The target is a DUF1643 domain-containing protein from Gammaproteobacteria.

Target sequence: MKIIKKSAIFSPCNQYRYSLSRVWSLNQKPALIIGLNPSTANETEDDPTIRRSMHYAYRWGFGGLIMVNLFAFKATLPSDLRKANHPIGKDNNKFIIEHQRESGIVLVAWGNDGALHNRDKEVLDFINNPMCLKINKTGQPAHPLYQNKGLSPIQYPS

Starting minibinder: MKYKLAETEEDIEKYIKDLKLFIKAQKEFLKTGYINYPHTNVNSDDYDREEMEDSLKDTEEELSE

Here is the predicted structure of the unmutated complex.
Amino acid sequence: MKIIKKSAIFSPCNQYRYSLSRVWSLNQKPALIIGLNPSTANETEDDPTIRRSMHYAYRWGFGGLIMVNLFAFKATLPSDLRKANHPIGKDNNKFIIEHQRESGIVLVAWGNDGALHNRDKEVLDFINNPMCLKINKTGQPAHPLYQNKGLSPIQYPS
Amino acid sequence: MKYKLAETEEDIEKYIKDLKLFIKAQKEFLKTGYINYPHTNVNSDDYDREEMEDSLKDTEEELSE
Repeated sequence: MKIIKKSAIFSPCNQYRYSLSRVWSLNQKPALIIGLNPSTANETEDDPTIRRSMHYAYRWGFGGLIMVNLFAFKATLPSDLRKANHPIGKDNNKFIIEHQRESGIVLVAWGNDGALHNRDKEVLDFINNPMCLKINKTGQPAHPLYQNKGLSPIQYPS
Repeated sequence: MKYKLAETEEDIEKYIKDLKLFIKAQKEFLKTGYINYPHTNVNSDDYDREEMEDSLKDTEEELSE
């Protein structure tokens, strides 16, 4: 898989990442994956979550990955996300809605912490036909890490 | 290539590095109940022991390929 476009959109203060995009084919639509919040990846550097997510999107026949999150606030520790005053980011809903329109699938993958501030319910209200890798015992959609490489998307009950 | 995930030497090296780090994190979780994987915001509460035992076997098999 050769990446032909790498980009990311940050807030001016750099505290929020609103979207990250990787394109390897213009002939197929990208997959939109919605995680909990961004970690370290940027327009040029991937992290393991992005690489694993690209693996799934490629295997499923999509031409790219768009990563968005329930919360746009950058944090590597779950406790820092919980401490943030404004974790969603003012433009986050706009990017989720706009990217859904161009995507061939919407995969929800935010894990058990997606219930924080009822944000999972807020986002599900404007997502059409959400899919997931698997459903955790809590009812939340699984995070992409530490999952079988061969998983296929299933419907997420909403 | 089945998935075309690692098409260059650098891509292959990144993929192998990820799998080795995943195995290390998965084994640590099975020992302690916690995940200390850097550069991710994965919560240890997302996983249970039985699922992680299966996932570790899957990751080890993936690396051997």

Every structure and binding outcome here is computed rather than measured, so however reasonable it looks, it remains a prediction.

Round 1. In a binder loop, H39 hydrogen-bonds through its backbone to target S39 and rests against target T40. What does H39F do to the design?

Result: The variant is inferior by the score, and the starting design remains the running best. No reliable binding pose emerges. Phenylalanine keeps the same backbone, so the trouble may be a larger, nonpolar ring beside small polar target residues.

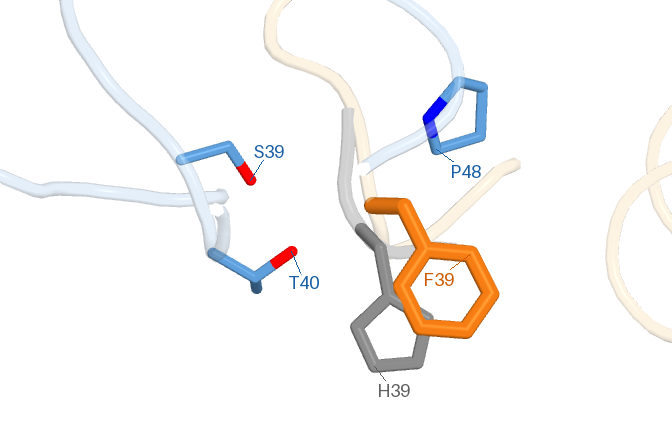
H39F near target S39, T40 and P48, with the old side chain gray, the new one orange and target residues blue. Here and below, any dashes link polar atoms that lie close in one sampled model; the text goes by what most predictions agree on, which may be fewer bonds.

Round 2. Binder loop residue D46 lies against target G111 and N112, hydrogen-bonding to both the backbone and side chain of N112. How does D46L compare?

Result: By the score it is far inferior, and it is dropped. The binder can no longer be placed with confidence. Leucine is close to aspartate in size but its side chain cannot accept hydrogen bonds, which suggests that the polar grip on N112 anchors this loop.

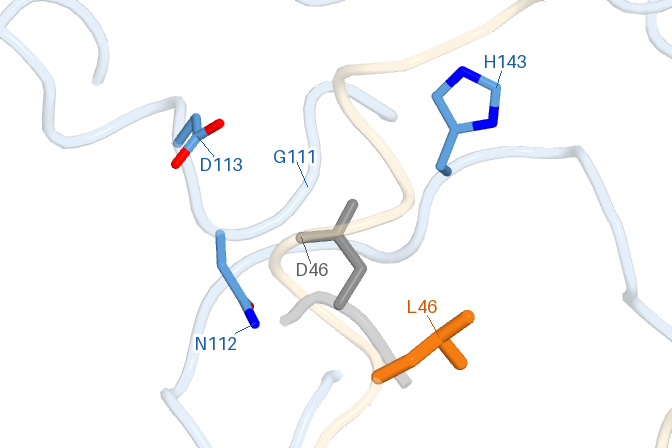
D46L, laid onto the earlier design's pose, beside target G111, N112, D113 and H143.

Round 3. K14, in the binder's first helix, only grazes target R51. What follows from K14A?

Result: This design is superior by the score and becomes the running best. A14 also just grazes R51, so the benefit may come from removing a positive charge near the arginine, or from alanine's preference for helices. Elsewhere, target K149 gives up binder Y3 and E65 and pairs with binder D58, which loses its hydrogen bond to target N148.

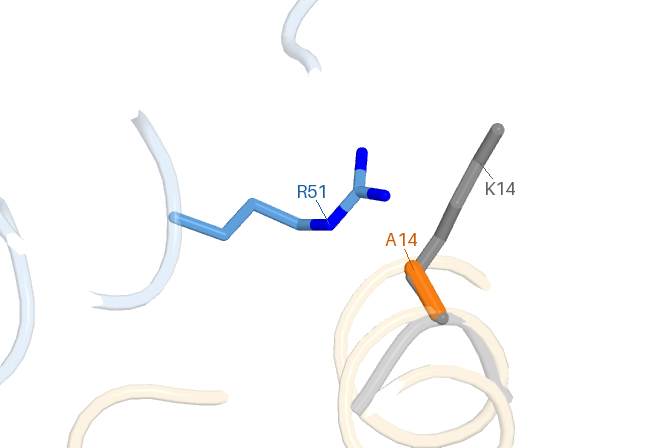
K14A beside target R51.

Round 4. The backbone of binder loop residue D45 hydrogen-bonds to target N112. Does lengthening the side chain with D45E matter?

Result: The score is essentially unchanged, so D45 stays. E45 makes the same bond, and binder V42 picks up target Y146. A main-chain contact plausibly cares little which acid sits above it.

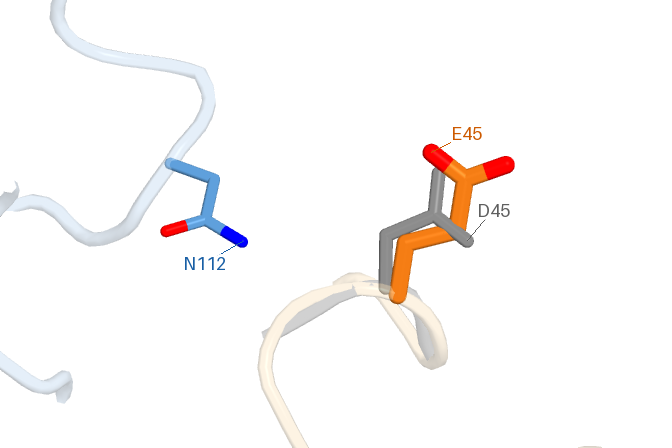
D45E beside target N112.

Round 5. Q26 in the binder's first helix leans on target Y146. In the second helix, E61 brushes target K149, while E62 lies against K149 and forms a salt bridge with target R52. What happens with Q26T, E61K and E62D together?

Result: The combination is far inferior by the score and is discarded. It yields no dependable pose. K61 brings positive charge toward K149, D62 may be too short for R52, and threonine suits helices poorly, but their effects cannot be separated.

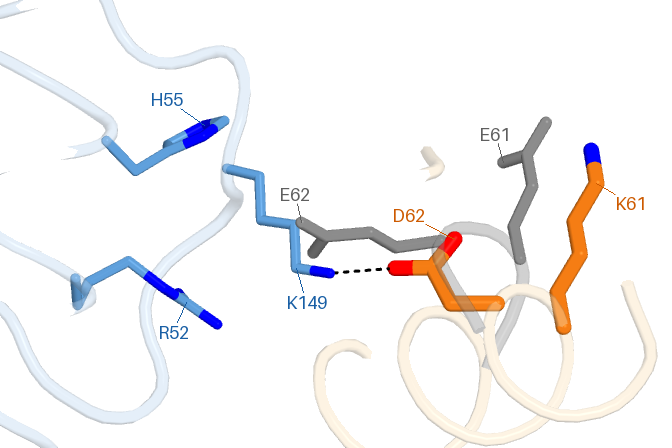
E62D and E61K near target R52, H55 and K149.

Round 6. Binder F22, in the first helix, nestles against target P48, L145 and Y146. In the binder's long loop, Y37 skims Y146, and Y47 presses on it while hydrogen-bonding to the backbone of L145. How do F22Q, Y37M and Y47P fare?

Result: The running best stands, as this variant is far inferior by the score. Its placement is uncertain. Three aromatic rings vanish from around one hydrophobic patch, and proline also restricts the loop and lacks tyrosine's hydroxyl. No single change can be blamed.

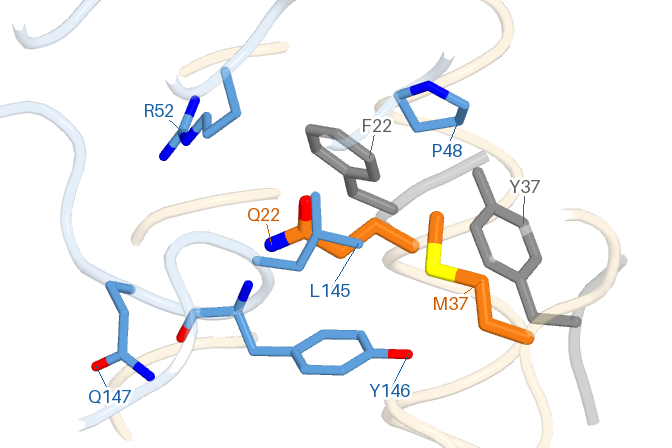
F22Q and Y37M near target P48, R52, L145, Y146 and Q147.

Round 7. Near the binder's N-terminus, Y3 lightly touches target H55. Helical A14 grazes target R51, and loop residue I35 sits on target Y146. What is the effect of Y3T, A14D and I35Y?

Result: Judged by the score, the trio is inferior and is set aside. T3 only brushes target Y58, D14 meets R51 without forming a salt bridge, and Y35 stays on Y146. Despite some gains elsewhere, binder L5 loses target M1 and Y58, and binder E51 loses its salt bridge to target K134. Those losses may explain the decline.

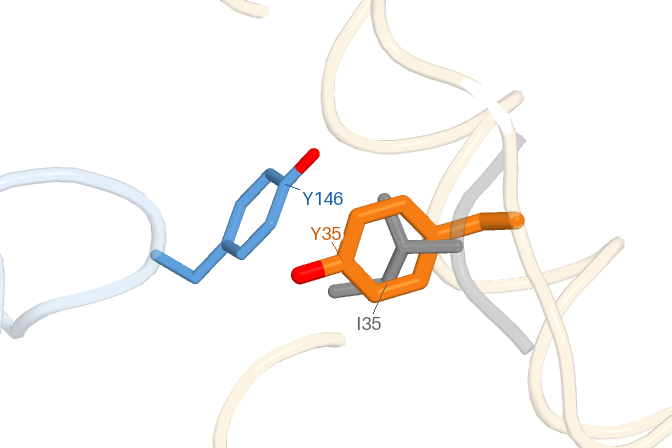
I35Y beside target Y146.

Round 8. L19, in the binder's first helix, makes slight contact with target R52. Binder I35 sits on target Y146, and binder E62 pairs with R52 and lies along target K149. What comes of L19I, I35F and E62F?

Result: They give a design far inferior by the score, and none is kept. No trustworthy pose is found. Replacing an acid between two positive residues with a nonpolar ring is a likely cause, though the other changes may contribute.

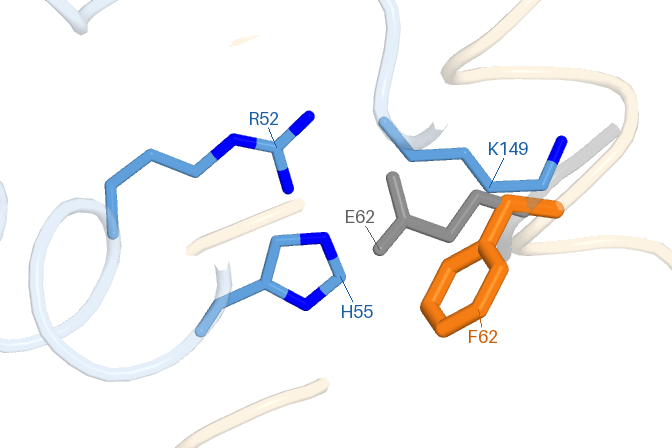
E62F, laid onto the earlier design's pose, near target R52, H55 and K149.

Round 9. In the binder's N-terminal loop, L5 shares a backbone hydrogen bond with target M1 and lies against M1, M54, H55 and Y58. Helical Y15 skims target R52 and H55, and F22 covers target P48, L145 and Y146. Where do L5A, Y15I and F22N leave the design?

Result: It is inferior by the score, so the running best holds. A5 and I15 make no lasting target contact, and N22 keeps only Y146. Binder N41 gains a bond to the backbone of target A75. Alanine probably cannot fill the space leucine occupied, although this round does not isolate it.

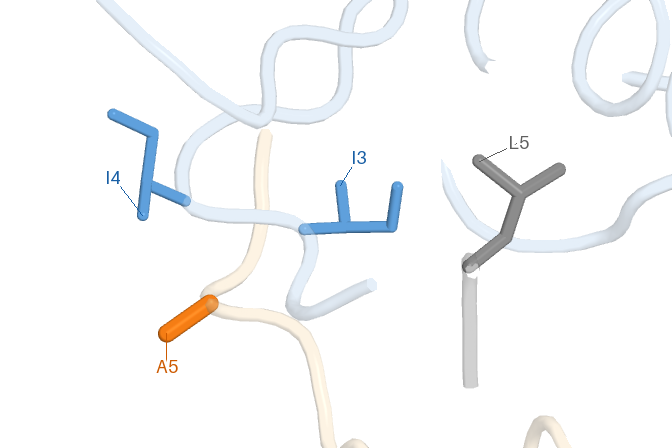
L5A with target I3 and I4, the old binder laid onto the new pose.

Round 10. Binder loop residue T40 rests on target L145. How does T40D perform?

Result: Superior by the score, it is carried forward. D40 still rests on L145, binder Y15 gains a hydrogen bond to target R52, and binder N41 loses one to the backbone of target N37. The contacts offer no clear explanation, though aspartate may favor the loop's bound shape.

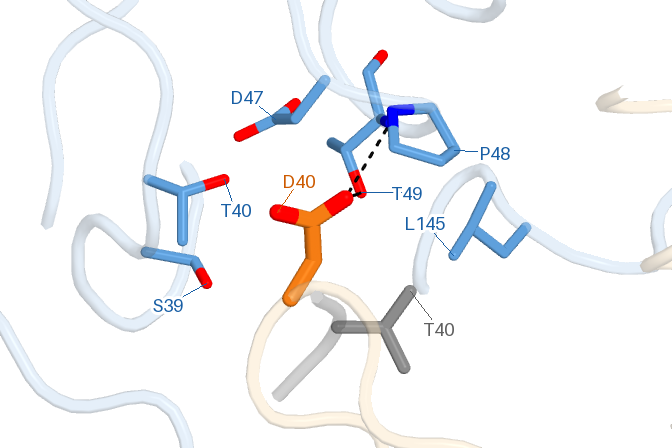
T40D near target S39, T40, D47, P48, T49 and L145.

Round 11. Binder L5 now lies against target M54 and Y58. What does the larger ring of L5F bring?

Result: The two designs are about level by the score, and L5 stays. F5 reaches target M1, I3 and W24 as well as M54 and Y58. However, while binder Y3 gains target R51, binder A14 and D18 lose packing against it, and Y15 loses a hydrogen bond to target H55. Gains and losses may cancel.

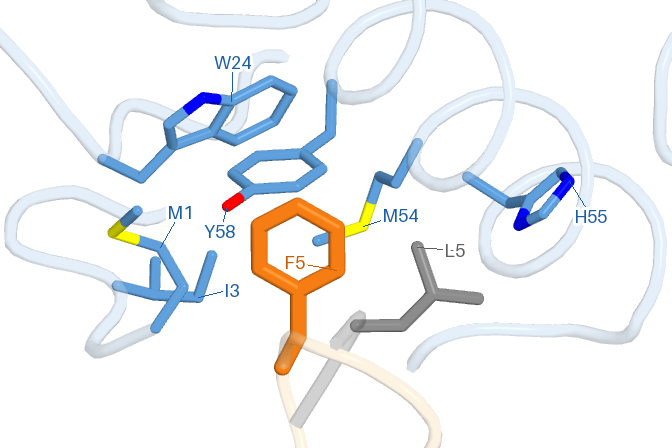
L5F among target M1, I3, W24, M54, H55 and Y58.

Round 12. Helical binder residue Q26 leans on target Y146. What about Q26M?

Result: The score hardly moves, and Q26 is retained. M26 leans on the same ring, suggesting that a flexible side chain of this length serves whether or not its tip is polar.

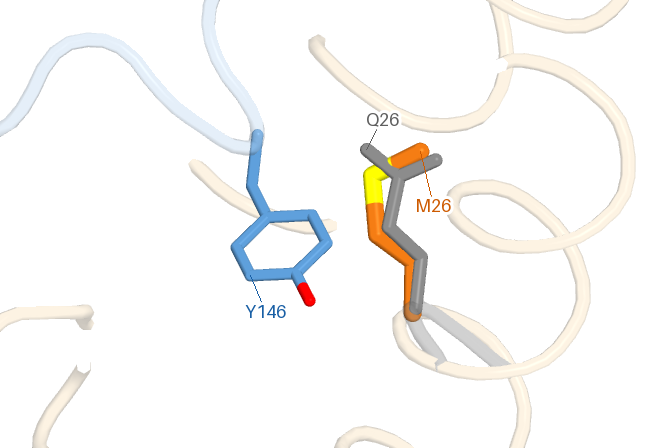
Q26M beside target Y146.

Round 13. Binder K4 brushes target M1 and Y58, L5 lies on target M54 and Y58, and helical A25 touches target Y146. How do K4P, L5F and A25V work together?

Result: All three enter the running best, since the design is superior by the score. P4 forms a backbone hydrogen bond with M1 and settles against target H55 and Y58. F5 again adds M1, I3 and W24, and V25 stays on Y146. Binder D54 gains a hydrogen bond to target N148, while Y15 loses its bonds to R52 and H55. Because L5F alone is neutral, the gain seems to need at least one companion, perhaps proline stiffening the loop.

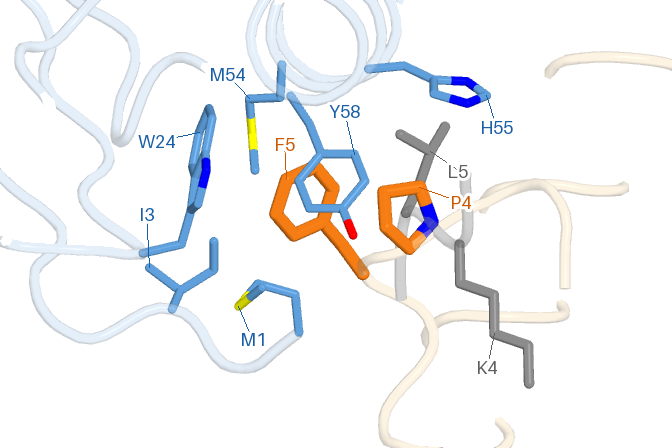
L5F and K4P among target M1, I3, W24, M54, H55 and Y58.

Round 14. Binder Y15 skims target H55, F22 covers target P48, L145 and Y146, and loop residue P38 grazes target T76 and L77. What do Y15F, F22A and P38N do?

Result: The score shows no real difference, so the changes are left out. F15 still skims H55, N38 rests on L77, and A22 keeps only Y146. The large ring at position 22 appears dispensable here, unless the other changes compensate.

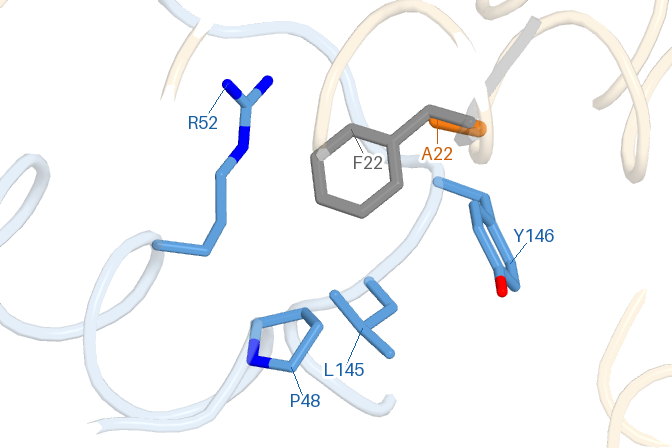
F22A near target P48, R52, L145 and Y146.

Round 15. Binder Y3 lies on target H55, and H39 bonds through its backbone to target S39. In the second helix, S55 hydrogen-bonds to the backbone of target Y146 and touches target Q147. What is the outcome of Y3D, H39V and S55A?

Result: The running best takes all three, as the variant is superior by the score. D3 hydrogen-bonds to H55, which binder F5 and Y15 now also press against. V39 keeps the backbone bond and adds target P48, so compact valine may fit where phenylalanine does not. A55 gives up the hydrogen bond but keeps Q147, and may steady its helix. The credit cannot be divided.

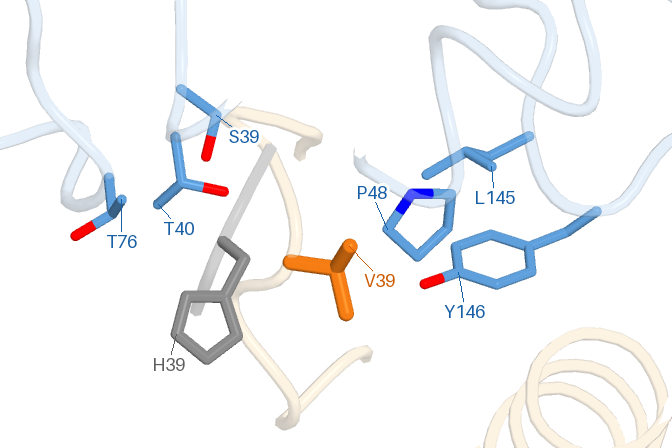
H39V near target S39, T40, P48, T76, L145 and Y146.

Round 16. Binder P4 bonds to the backbone of target M1 and lies on target H55 and Y58. F5 contacts those three plus target I3, W24 and M54, and the binder's C-terminal E65 brushes target K149. How do P4T, F5L and E65K compare?

Result: By the score the variant is inferior, and it is not adopted. T4 only grazes M1 and Y58, L5 loses I3 and H55, and K65 puts positive charge near K149. Binder D3 also loses its bond to H55. A looser N-terminus and charge repulsion could both contribute.

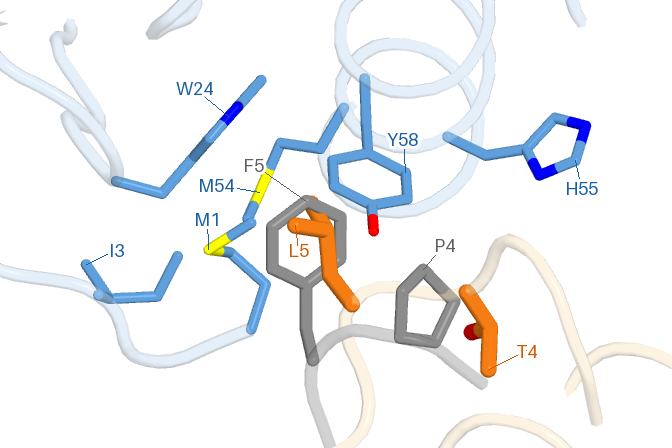
F5L and P4T among target M1, I3, W24, M54, H55 and Y58.

Round 17. In the binder's first helix, Y15 lies on target H55, F22 on target P48, R52, L145 and Y146, and Q26 on Y146. What results from Y15F, F22A and Q26M?

Result: It is roughly a tie by the score, leaving the running best in place. F15 keeps H55, while A22 and M26 touch Y146. Binder I35 gains Y146 too, perhaps offsetting the missing ring. Again position 22 seems to tolerate alanine.

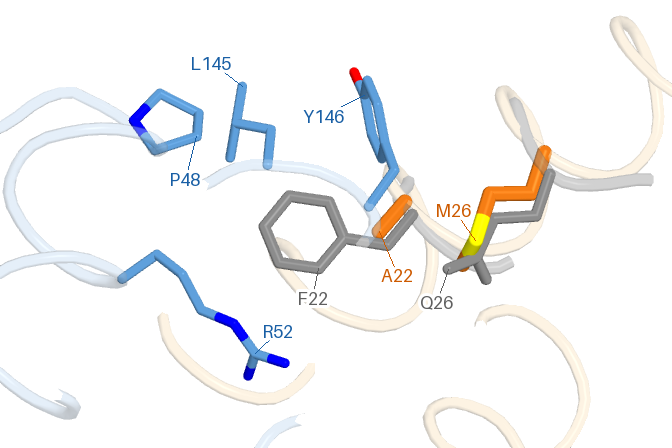
F22A and Q26M near target P48, R52, L145 and Y146.

The overall best is the round 15 design, carrying Y3D, K4P, L5F, K14A, A25V, H39V, T40D and S55A. It is far superior to the start by the score, and its predicted interface is confident.

Final minibinder: MKDPFAETEEDIEAYIKDLKLFIKVQKEFLKTGYINYPVDNVNSDDYDREEMEDALKDTEEELSE

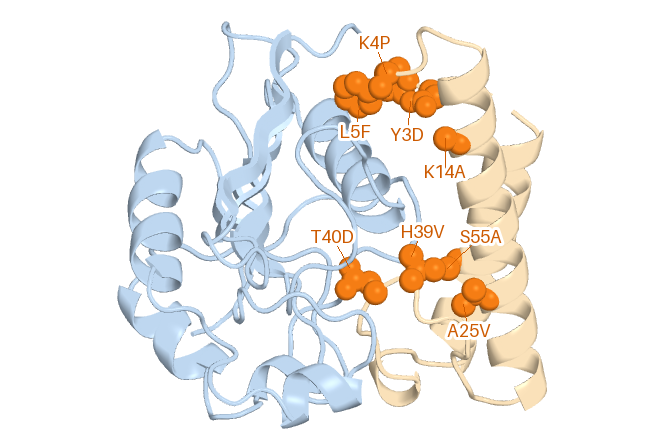
The final complex, with the target pale blue, the binder pale orange and side chains that differ from the start as orange spheres.

For this target, the predictions favor a binder that combines polar anchors with two areas of hydrophobic packing. The clearest anchor is binder D46, hydrogen-bonded to target N112. Nearby in the final model, binder D40, N41 and N43 bond to target T49, N37 and D113, respectively.

One packing area, around target M1, I3, W24, M54 and Y58, favors a large hydrophobic residue at binder position 5, with proline at 4 and an aspartate at 3 facing target H55. The other centers on target Y146, surrounded by binder F22, V25, Q26, Y47 and M52, with compact V39 on neighboring target P48. Positions 15, 22, 26 and 45 allow some substitution.

The target's positive residues favor acidic partners: binder D18 for R51, D48 for K137, E51 for K134, D58 for K149 and E62 for R52. Single changes argue against leucine at binder position 46, phenylalanine at 39 and lysine at 14. Less certainly, since the evidence comes from combined changes, the predictions discourage shrinking position 5 to alanine, putting proline at 47, replacing E62, or placing lysine near target K149.